# Computed mutation study of an antibody Fv against a bacterial MobB protein

The target is molybdopterin-guanine dinucleotide biosynthesis protein B (MobB) from Gammaproteobacteria; the sequence may cover one domain.

Target sequence: MINAPIPVLGFAARSGTGKTTLLEKLIPLLKASGLRVGLIKKSHHDIEIDRPGKDSYRLRQAGAATVLLCSPYRRAIIVEHDMQKEPDLCEELAQIDQQGLDIILVEGFKDANIPKIELHRKQRDNPLEFRNDPSIIALASDNGPIPDTNIPHLDINNAGQIRDFILSYMQTARITE

Starting antibody Fv, heavy chain (HC) and light chain (LC): VH: EVQLVESGGGLVQPGGSLRLSCAASGFTLSGYLMSWVRQAPGKGLEWVSVIDFDGNTYYADSVKGRFTISRHNSKNTLYLQMNSLRAEDTAVYYCARLDFPYDVWGQGTTVTVSS VL: DIVMTQSPSFLSASVGDRVTITCRASQGIHKLLAWYQQKPGKAPKLLIYAKDRLASGVPSRFSGSGSGTEFTLTISSLQPEDFATYYCQQTLSTYSPTFGQGTKLEIK

This is the structural model for those sequences.
Amino acid sequence: MINAPIPVLGFAARSGTGKTTLLEKLIPLLKASGLRVGLIKKSHHDIEIDRPGKDSYRLRQAGAATVLLCSPYRRAIIVEHDMQKEPDLCEELAQIDQQGLDIILVEGFKDANIPKIELHRKQRDNPLEFRNDPSIIALASDNGPIPDTNIPHLDINNAGQIRDFILSYMQTARITE
Amino acid sequence: EVQLVESGGGLVQPGGSLRLSCAASGFTLSGYLMSWVRQAPGKGLEWVSVIDFDGNTYYADSVKGRFTISRHNSKNTLYLQMNSLRAEDTAVYYCARLDFPYDVWGQGTTVTVSS
Amino acid sequence: DIVMTQSPSFLSASVGDRVTITCRASQGIHKLLAWYQQKPGKAPKLLIYAKDRLASGVPSRFSGSGSGTEFTLTISSLQPEDFATYYCQQTLSTYSPTFGQGTKLEIK
Repeated sequence: MINAPIPVLGFAARSGTGKTTLLEKLIPLLKASGLRVGLIKKSHHDIEIDRPGKDSYRLRQAGAATVLLCSPYRRAIIVEHDMQKEPDLCEELAQIDQQGLDIILVEGFKDANIPKIELHRKQRDNPLEFRNDPSIIALASDNGPIPDTNIPHLDINNAGQIRDFILSYMQTARITE
Repeated sequence: EVQLVESGGGLVQPGGSLRLSCAASGFTLSGYLMSWVRQAPGKGLEWVSVIDFDGNTYYADSVKGRFTISRHNSKNTLYLQMNSLRAEDTAVYYCARLDFPYDVWGQGTTVTVSS
Repeated sequence: DIVMTQSPSFLSASVGDRVTITCRASQGIHKLLAWYQQKPGKAPKLLIYAKDRLASGVPSRFSGSGSGTEFTLTISSLQPEDFATYYCQQTLSTYSPTFGQGTKLEIK
């Protein structure tokens, strides 16, 4: 398991399972409890969050390897890779400022050795991975009872139940700190 | 500027009905969990009801079946419909936004249930 | 339901005093505890969340501590504007947070 100073929790899901929709509900629920939530999201696409024509965009295009935008409201950091490389979760965890956060949620990085909730919809008919992946600590699905399930089985459509599971997990994960 | 303003309180007889309103400004109400919290005279705070982003509603046992929380997104307004009112429902009713617990509160509106 | 119990229920103190208010949960709640201040005729105001994080605009003389089932709010040097009623709240429960009964802090 990747070692981090605060809980790190992934989501194992196939495309179209509703992972982003669930996270859009879970983050506000965790915030309503008083928690600060970090997010790491892997993208397979070239990402651009700056606007063409802005000074920061122009200076990055001119070759600045790192641009830090700061304001009273937020900070943004853009780091250019000289060569394409596959993102590594351990390296990306080292980049996020974990001070003041309570949990980091991870979208993507399906092969990373972190605790994960598997998301499954019966309509998608994808294989269940939890039987072969010990890093999966719970299944959230819309299936009825599933035989030989040795991990918690949650309702993928019940964000409150999943939030309660996450809080229980965070309590257990903090005992070793 | 983020603000919540309650209205609709008043004097009502036992068994009567009242609808409270909470107008939100400076933020979009449907993007947050929204709650009603009440305080009887000289007493502490008591959670009453909450509505989530999907419109799911939850209630304290003391009001379940009698009170209904709802919202009107285009008016940016939260409601509490109170039916079958009892003397013990007499309180100041606050609406509150949940972000880092109750980070924004309204000023409250007073409901008095008296014969 | 998770029962939150505050002590003392009433506290008399002078300007400049250090005061401590305690809150006990009927079960473990990690750090999922908030503190509110309420002045007469006013709505509650969030002071502290996640046991020890100050809300925006709250003076540094306020601090929180504790974990699990026992938590404290400390005012290091009491000011005239601090005389109020203080409430703790657990936020572990999905959609149904509960409050302590309150601690009234009055001028001695």

Every structure and every outcome below is a computer prediction; no binding has been measured. Residues are numbered sequentially along each chain shown, not by an antibody scheme.

The modelled site centres on a target helix carrying Lys25, Pro28, Leu29, Lys31, Ala32 and Ser33, which runs into Gly34, Leu35 and Arg36. Asp102 lies on a nearby loop, and a second helical region supplies Gly160, Arg163, Leu167, Met170 and Gln171. The surface is therefore mixed: greasy patches, several positive charges and one notable negative charge. HC covers mainly the first helix, with Asp54 and Asp99 pairing with target Lys25 and Lys31. LC spans both regions, and its Lys31 and Arg53 pair with target Asp102. The starting design is the first template.

## 1. LC Y49I and LC S93E

This double mutant is expected to be a weaker binder, so the template stays. LC Tyr49, a framework residue, packs against target Gly34 and hydrogen-bonds to target Arg36. LC Ser93, in CDR-L3, only grazes target Arg163. The mutant's pose is too uncertain to show new contacts. Isoleucine has no polar side-chain group to replace tyrosine's hydrogen bond, which may contribute, but the two mutations are not separated.

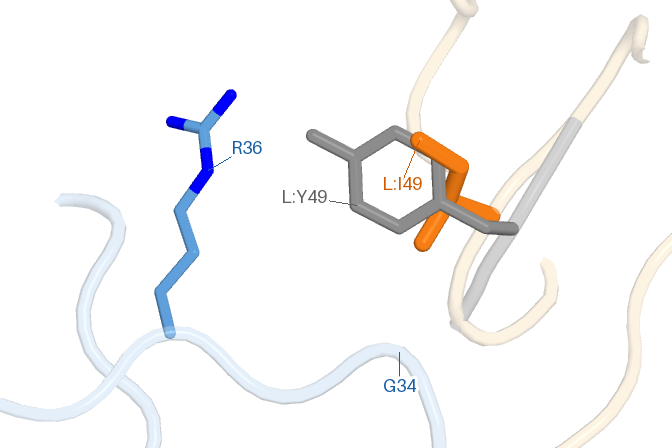
Close-up of LC Y49I laid onto the template's pose, with the old side chain gray, the new one orange and target residues Gly34 and Arg36 blue. Here and below, any dashes link polar atoms that lie close in one sampled model; the discussion ignores those that don't recur across predictions.

## 2. HC F100D and LC L32D

The pair is predicted to be severely damaging, and the template is unchanged. HC Phe100, in CDR-H3, packs on target Lys31 and Gly34; LC Leu32, in CDR-L1, packs on target Ser33, Leu35 and Leu167. No reliable placement is available for either aspartate. A likely reason is that both mutations swap a greasy side chain for a charged one, a poor match for leucine neighbours even with a lysine nearby. The share of each is unknown.

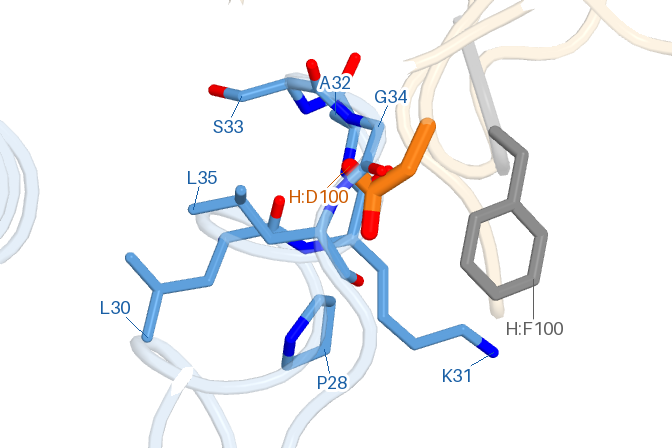
Close-up of HC F100D laid onto the template's pose, with target residues including Lys31, Ser33, Gly34 and Leu35.

## 3. LC Y95S

This single mutation is predicted to be strongly harmful, and the template is kept. LC Tyr95, in CDR-L3, packs on target Leu29 and Gly160. The model does not settle on a trustworthy pose for the serine version. Serine is much smaller and lacks an aromatic ring, so it probably cannot fill the same space. Because nothing else changes, the predicted loss belongs to this position.

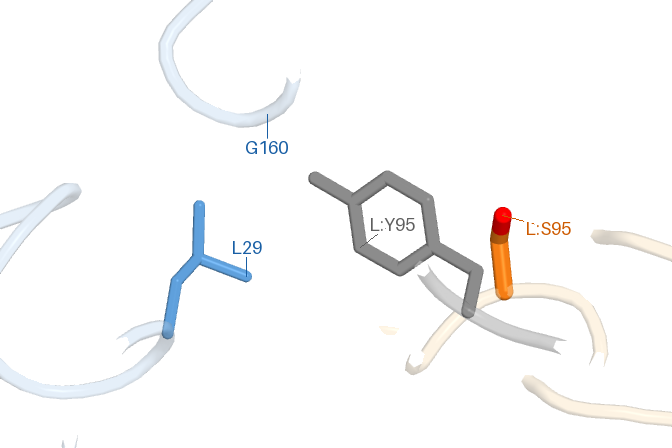
Close-up of LC Y95S, with target residues Leu29 and Gly160.

## 4. LC L32G, LC R53N and LC T94A

Predicted affinity falls for this triple mutant, and the template remains. LC Leu32 packs on target Ser33, Leu35 and Leu167. LC Arg53, in CDR-L2, pairs with target Asp102 while lying close to the like-charged Arg36. LC Thr94, in CDR-L3, packs on target Gly160 and hydrogen-bonds to Arg163 and Asp164. The replacements cannot be placed with confidence. Each removes bulk, charge or a polar group, which plausibly adds up, though no single mutation can be blamed.

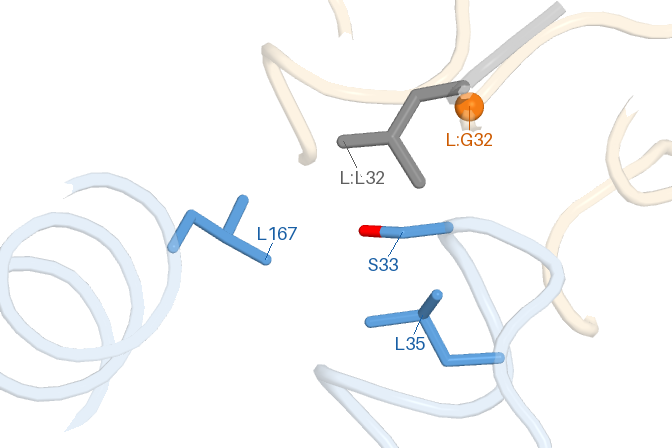
Close-up of LC L32G laid onto the template's pose, with target residues Ser33, Leu35 and Leu167.

## 5. HC F100Y

This mutant is expected to be a stronger binder and becomes the template. HC Phe100 packs on target Lys31 and Gly34; Tyr100 keeps both contacts and extends to Leu35 and Arg36. The backbone hydrogen bond between HC Asp99 and target Ala32 disappears, yet the prediction still improves. Tyrosine keeps the aromatic ring and adds a hydroxyl, which probably suits this partly polar surface. As a lone mutation, it earns the predicted gain itself.

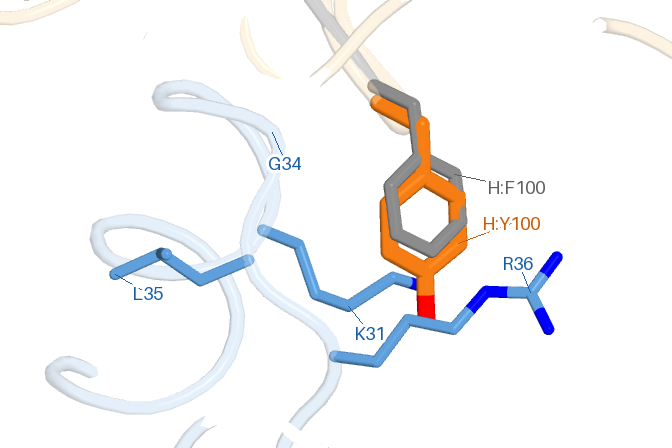
Close-up of HC F100Y, with target residues Lys31, Gly34, Leu35 and Arg36.

## 6. HC D99R, HC P101L and LC I29S

The combination is predicted to be severely damaging, so the template with HC Tyr100 stays. HC Asp99 forms a salt bridge with target Lys31, and HC Pro101 packs on target Ser33 and Gly34. LC Ile29, in CDR-L1, has only a marginal contact with target Gln171. The new side chains have no dependable pose. D99R replaces attraction to Lys31 with repulsion between positive charges, a likely contributor, but the other two mutations may matter as well.

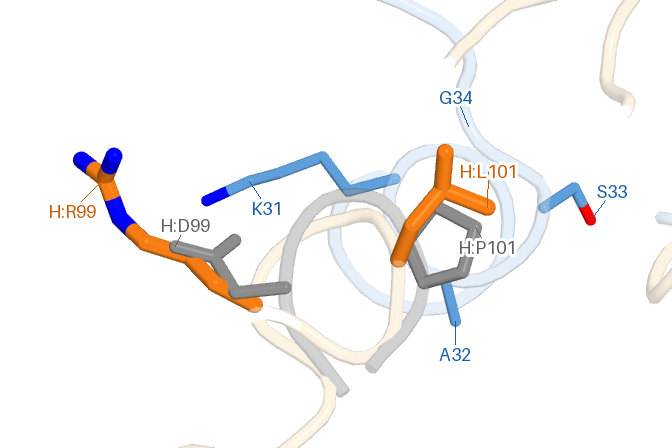
Close-up of HC D99R and HC P101L laid onto the template's pose, with target residues Lys31, Ala32, Ser33 and Gly34.

## 7. LC H30W and LC T94I

Together these mutations are predicted to be advantageous, and the double mutant is the new template. In CDR-L1, LC His30 packs on target Gln171 and Arg174; Trp30 instead covers Leu35, Met170 and Gln171. In CDR-L3, LC Thr94 hydrogen-bonds to target Ser33 and Arg163; Ile94 gives up those bonds and packs on Leu29, Ala32, Ser33 and Arg163. LC Lys31 loses its packing on Asp102. Larger greasy side chains probably suit these leucine, methionine and alanine neighbours, but the gain is shared.

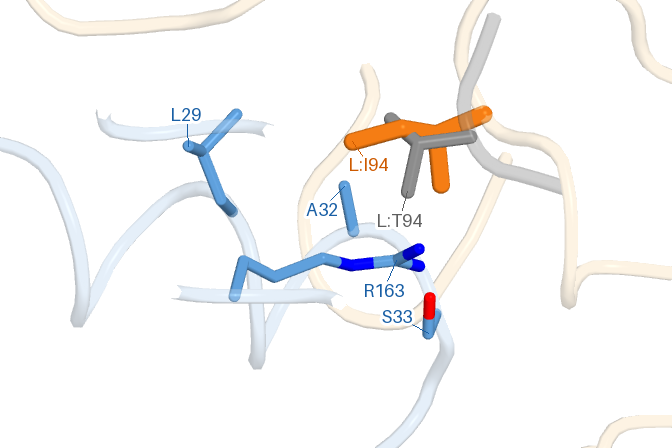
Close-up of LC T94I, with target residues Leu29, Ala32, Ser33 and Arg163.

## 8. HC P101Y and LC K31Y

The pair is expected to be a far weaker binder, and the template is unchanged. HC Pro101 packs on target Ser33 and Gly34, while LC Lys31 holds a salt bridge with target Asp102. Neither tyrosine is modelled confidently. K31Y removes a positive charge that faces a negative one, a plausible part of the loss; the effect of P101Y cannot be judged separately.

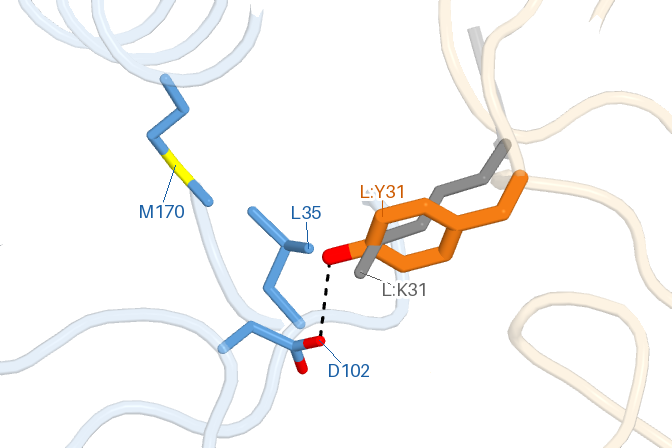
Close-up of LC K31Y, with target residues Leu35, Asp102 and Met170.

## 9. HC P101G, LC L92Y and LC S93D

This triple mutant is predicted to be tolerated, with affinity about level, so the template stays. HC Gly101 loses proline's packing on target Ser33 and Gly34, leaving a faint touch on Ala32. LC Tyr92, in CDR-L3, keeps the backbone hydrogen bond to target Arg163 and adds packing on Leu167. LC residue 93 has no steady contact before or after. The backbone of LC Thr91 switches its hydrogen bond from Ser33 to Arg163. Tyrosine's added bulk may offset the loss at HC 101, though the individual effects are hidden.

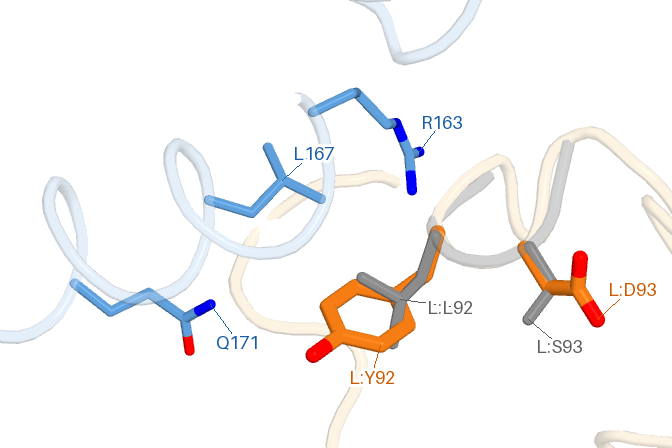
Close-up of LC L92Y and LC S93D, with target residues Arg163, Leu167 and Gln171.

## 10. HC P101K, LC W30F and LC Y95M

Predicted affinity falls, and the template is retained. HC Lys101 finds no steady partner in place of target Ser33 and Gly34. LC Phe30 still packs on target Met170 and Gln171 but loses Leu35, as might be expected from its smaller ring. LC Tyr95 has only a slight contact with Leu29 in this template, and Met95 is similar. Elsewhere, HC Phe53 loses Lys25, and HC contacts shift around Ala32. The three mutations share the result.

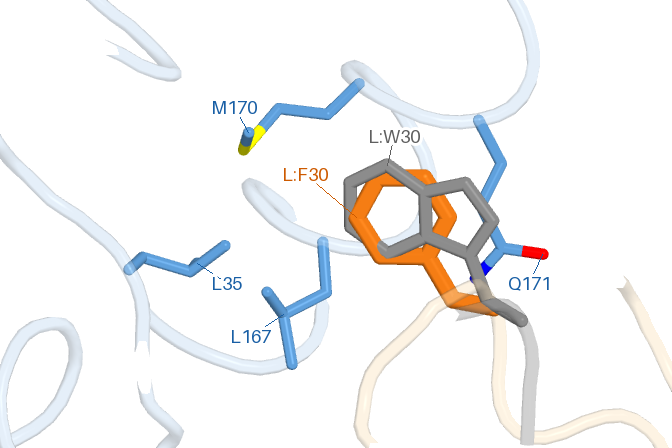
Close-up of LC W30F, with target residues Leu35, Leu167, Met170 and Gln171.

## 11. LC T91L and LC Y95H

This CDR-L3 double mutant is predicted to be harmful, leaving the template in place. LC Thr91 packs on target Ser33 and hydrogen-bonds to its backbone. Leu91 keeps the packing but, having no polar side-chain group, cannot make that side-chain bond; its backbone now bonds to Arg163 instead of Ser33. LC His95 moves its light contact from Leu29 to Gly160 and Asp164, and neighbouring LC Ile94 loses Leu29 and Ser33. The lost polar contact is a reasonable partial explanation.

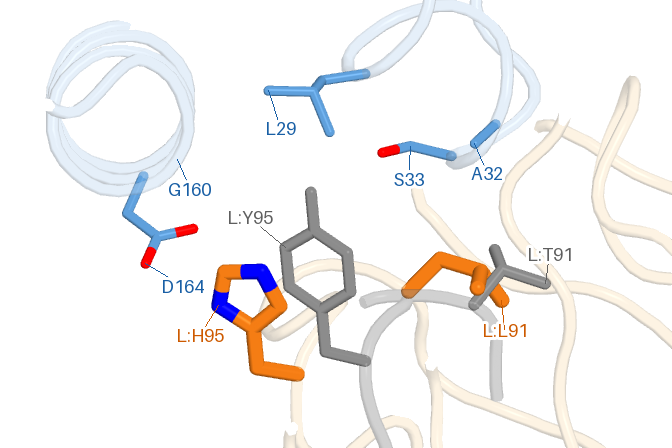
Close-up of LC T91L and LC Y95H, with target residues Leu29, Ala32, Ser33, Gly160 and Asp164.

## 12. HC P101K, LC Y49P and LC R53T

The triple mutant is expected to be a much weaker binder, and the template does not change. HC Lys101 keeps target Ser33 but loses Gly34. LC Pro49 drops both the packing on Gly34 and the hydrogen bond to Arg36. LC Thr53, being uncharged, cannot replace arginine's salt bridge with Asp102. Losing several contacts at once probably explains much of the fall, without showing which loss dominates.

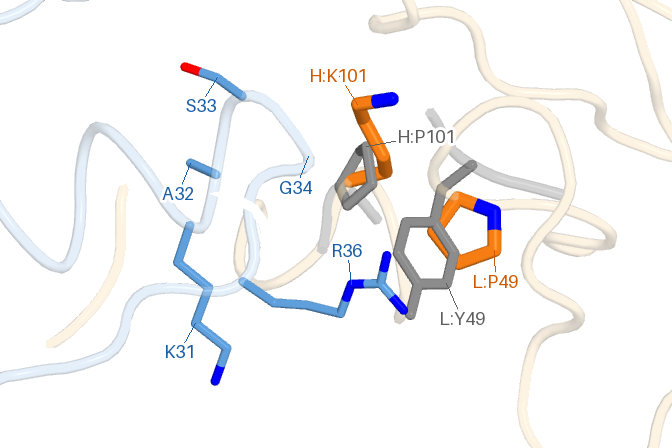
Close-up of HC P101K and LC Y49P, with target residues Lys31, Ala32, Ser33, Gly34 and Arg36.

## 13. HC L29F, HC D103N and LC L92Y

Predicted affinity rises, and this mutant becomes the template. HC residues 29 (CDR-H1) and 103 (CDR-H3) make no steady target contact before or after mutation. LC Tyr92 keeps its backbone hydrogen bond to target Arg163 and gains packing on Leu167, a greasy neighbour that probably welcomes an aromatic ring. HC Tyr100 also shifts: it gains a backbone hydrogen bond to Lys31 and packing on Ala32 and Ser33, but no longer packs on Lys31 or Arg36. The contacts do not reveal how the gain divides.

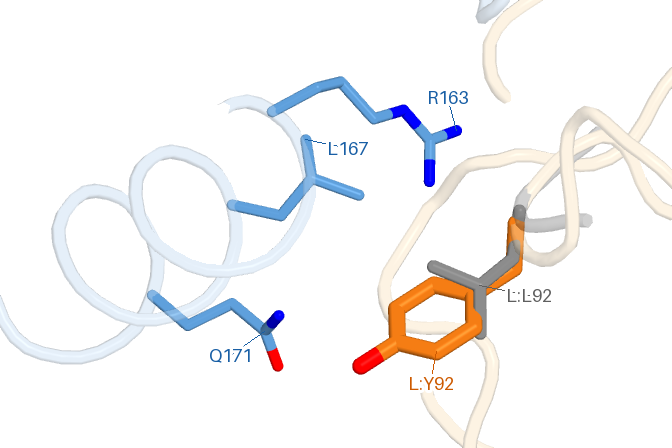
Close-up of LC L92Y, with target residues Arg163, Leu167 and Gln171.

## 14. HC F53I and LC Y95F

This pair is predicted to be harmless but no improvement, so the template stands. HC Phe53, in CDR-H2, packs on target Lys25, Pro28 and Leu29; Ile53 keeps only Lys25, while HC Leu33 picks up Pro28. LC Phe95 packs on Leu29 and Gly160, which Tyr95 only brushes in this template. The retained aromatic ring may balance the smaller side chain at HC 53, but that remains an inference.

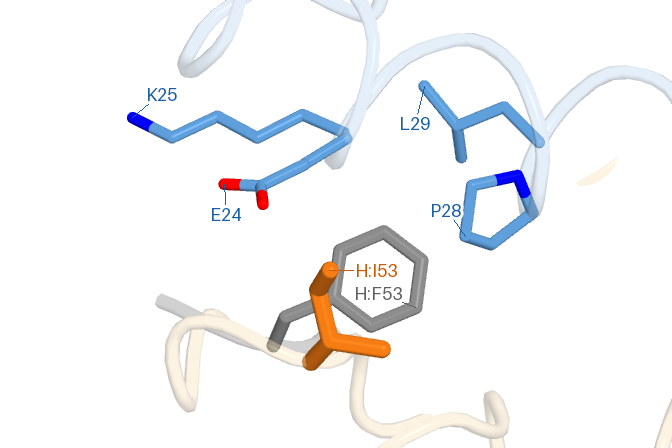
Close-up of HC F53I, with target residues Glu24, Lys25, Pro28 and Leu29.

## Overall best design

The best design is the mutant from section 13, predicted to bind far more strongly than the starting Fv. It carries HC L29F, F100Y and D103N with LC H30W, L92Y and T94I.

Final antibody Fv, HC and LC: VH: EVQLVESGGGLVQPGGSLRLSCAASGFTFSGYLMSWVRQAPGKGLEWVSVIDFDGNTYYADSVKGRFTISRHNSKNTLYLQMNSLRAEDTAVYYCARLDYPYNVWGQGTTVTVSS VL: DIVMTQSPSFLSASVGDRVTITCRASQGIWKLLAWYQQKPGKAPKLLIYAKDRLASGVPSRFSGSGSGTEFTLTISSLQPEDFATYYCQQTYSIYSPTFGQGTKLEIK

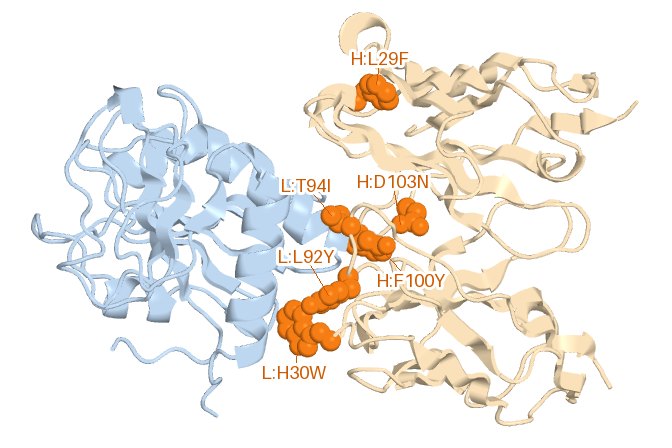
The whole final complex, with the target pale blue, the binder pale orange and side chains that differ from the start shown as orange spheres.

## What this target wants from a binder

The predictions favor an aromatic side chain at HC 100, with tyrosine ahead of phenylalanine in a direct comparison. LC 95 also needs substance: serine alone is badly damaging, and phenylalanine is tolerated alongside another mutation. Large greasy residues at LC 30 and 94, and tyrosine at LC 92, appear in improved designs, but always in company.

Charges should oppose those on the target. Keeping HC Asp54 and Asp99 near target Lys25 and Lys31, and LC Lys31 and Arg53 near Asp102, is the cautious choice; mutants that disturb the last three are all predicted to be weaker, though never through one isolated mutation. LC Leu32, Tyr49 and Thr91 deserve similar care, for the same reason and with the same doubt.

HC Pro101 is best left alone: glycine is tolerated in combination, while leucine, tyrosine and lysine appear only in weaker mutants. Above all, the predictions advise against placing acids on the greasy surface, shrinking the aromatic contacts, or reversing a charge that already has its partner.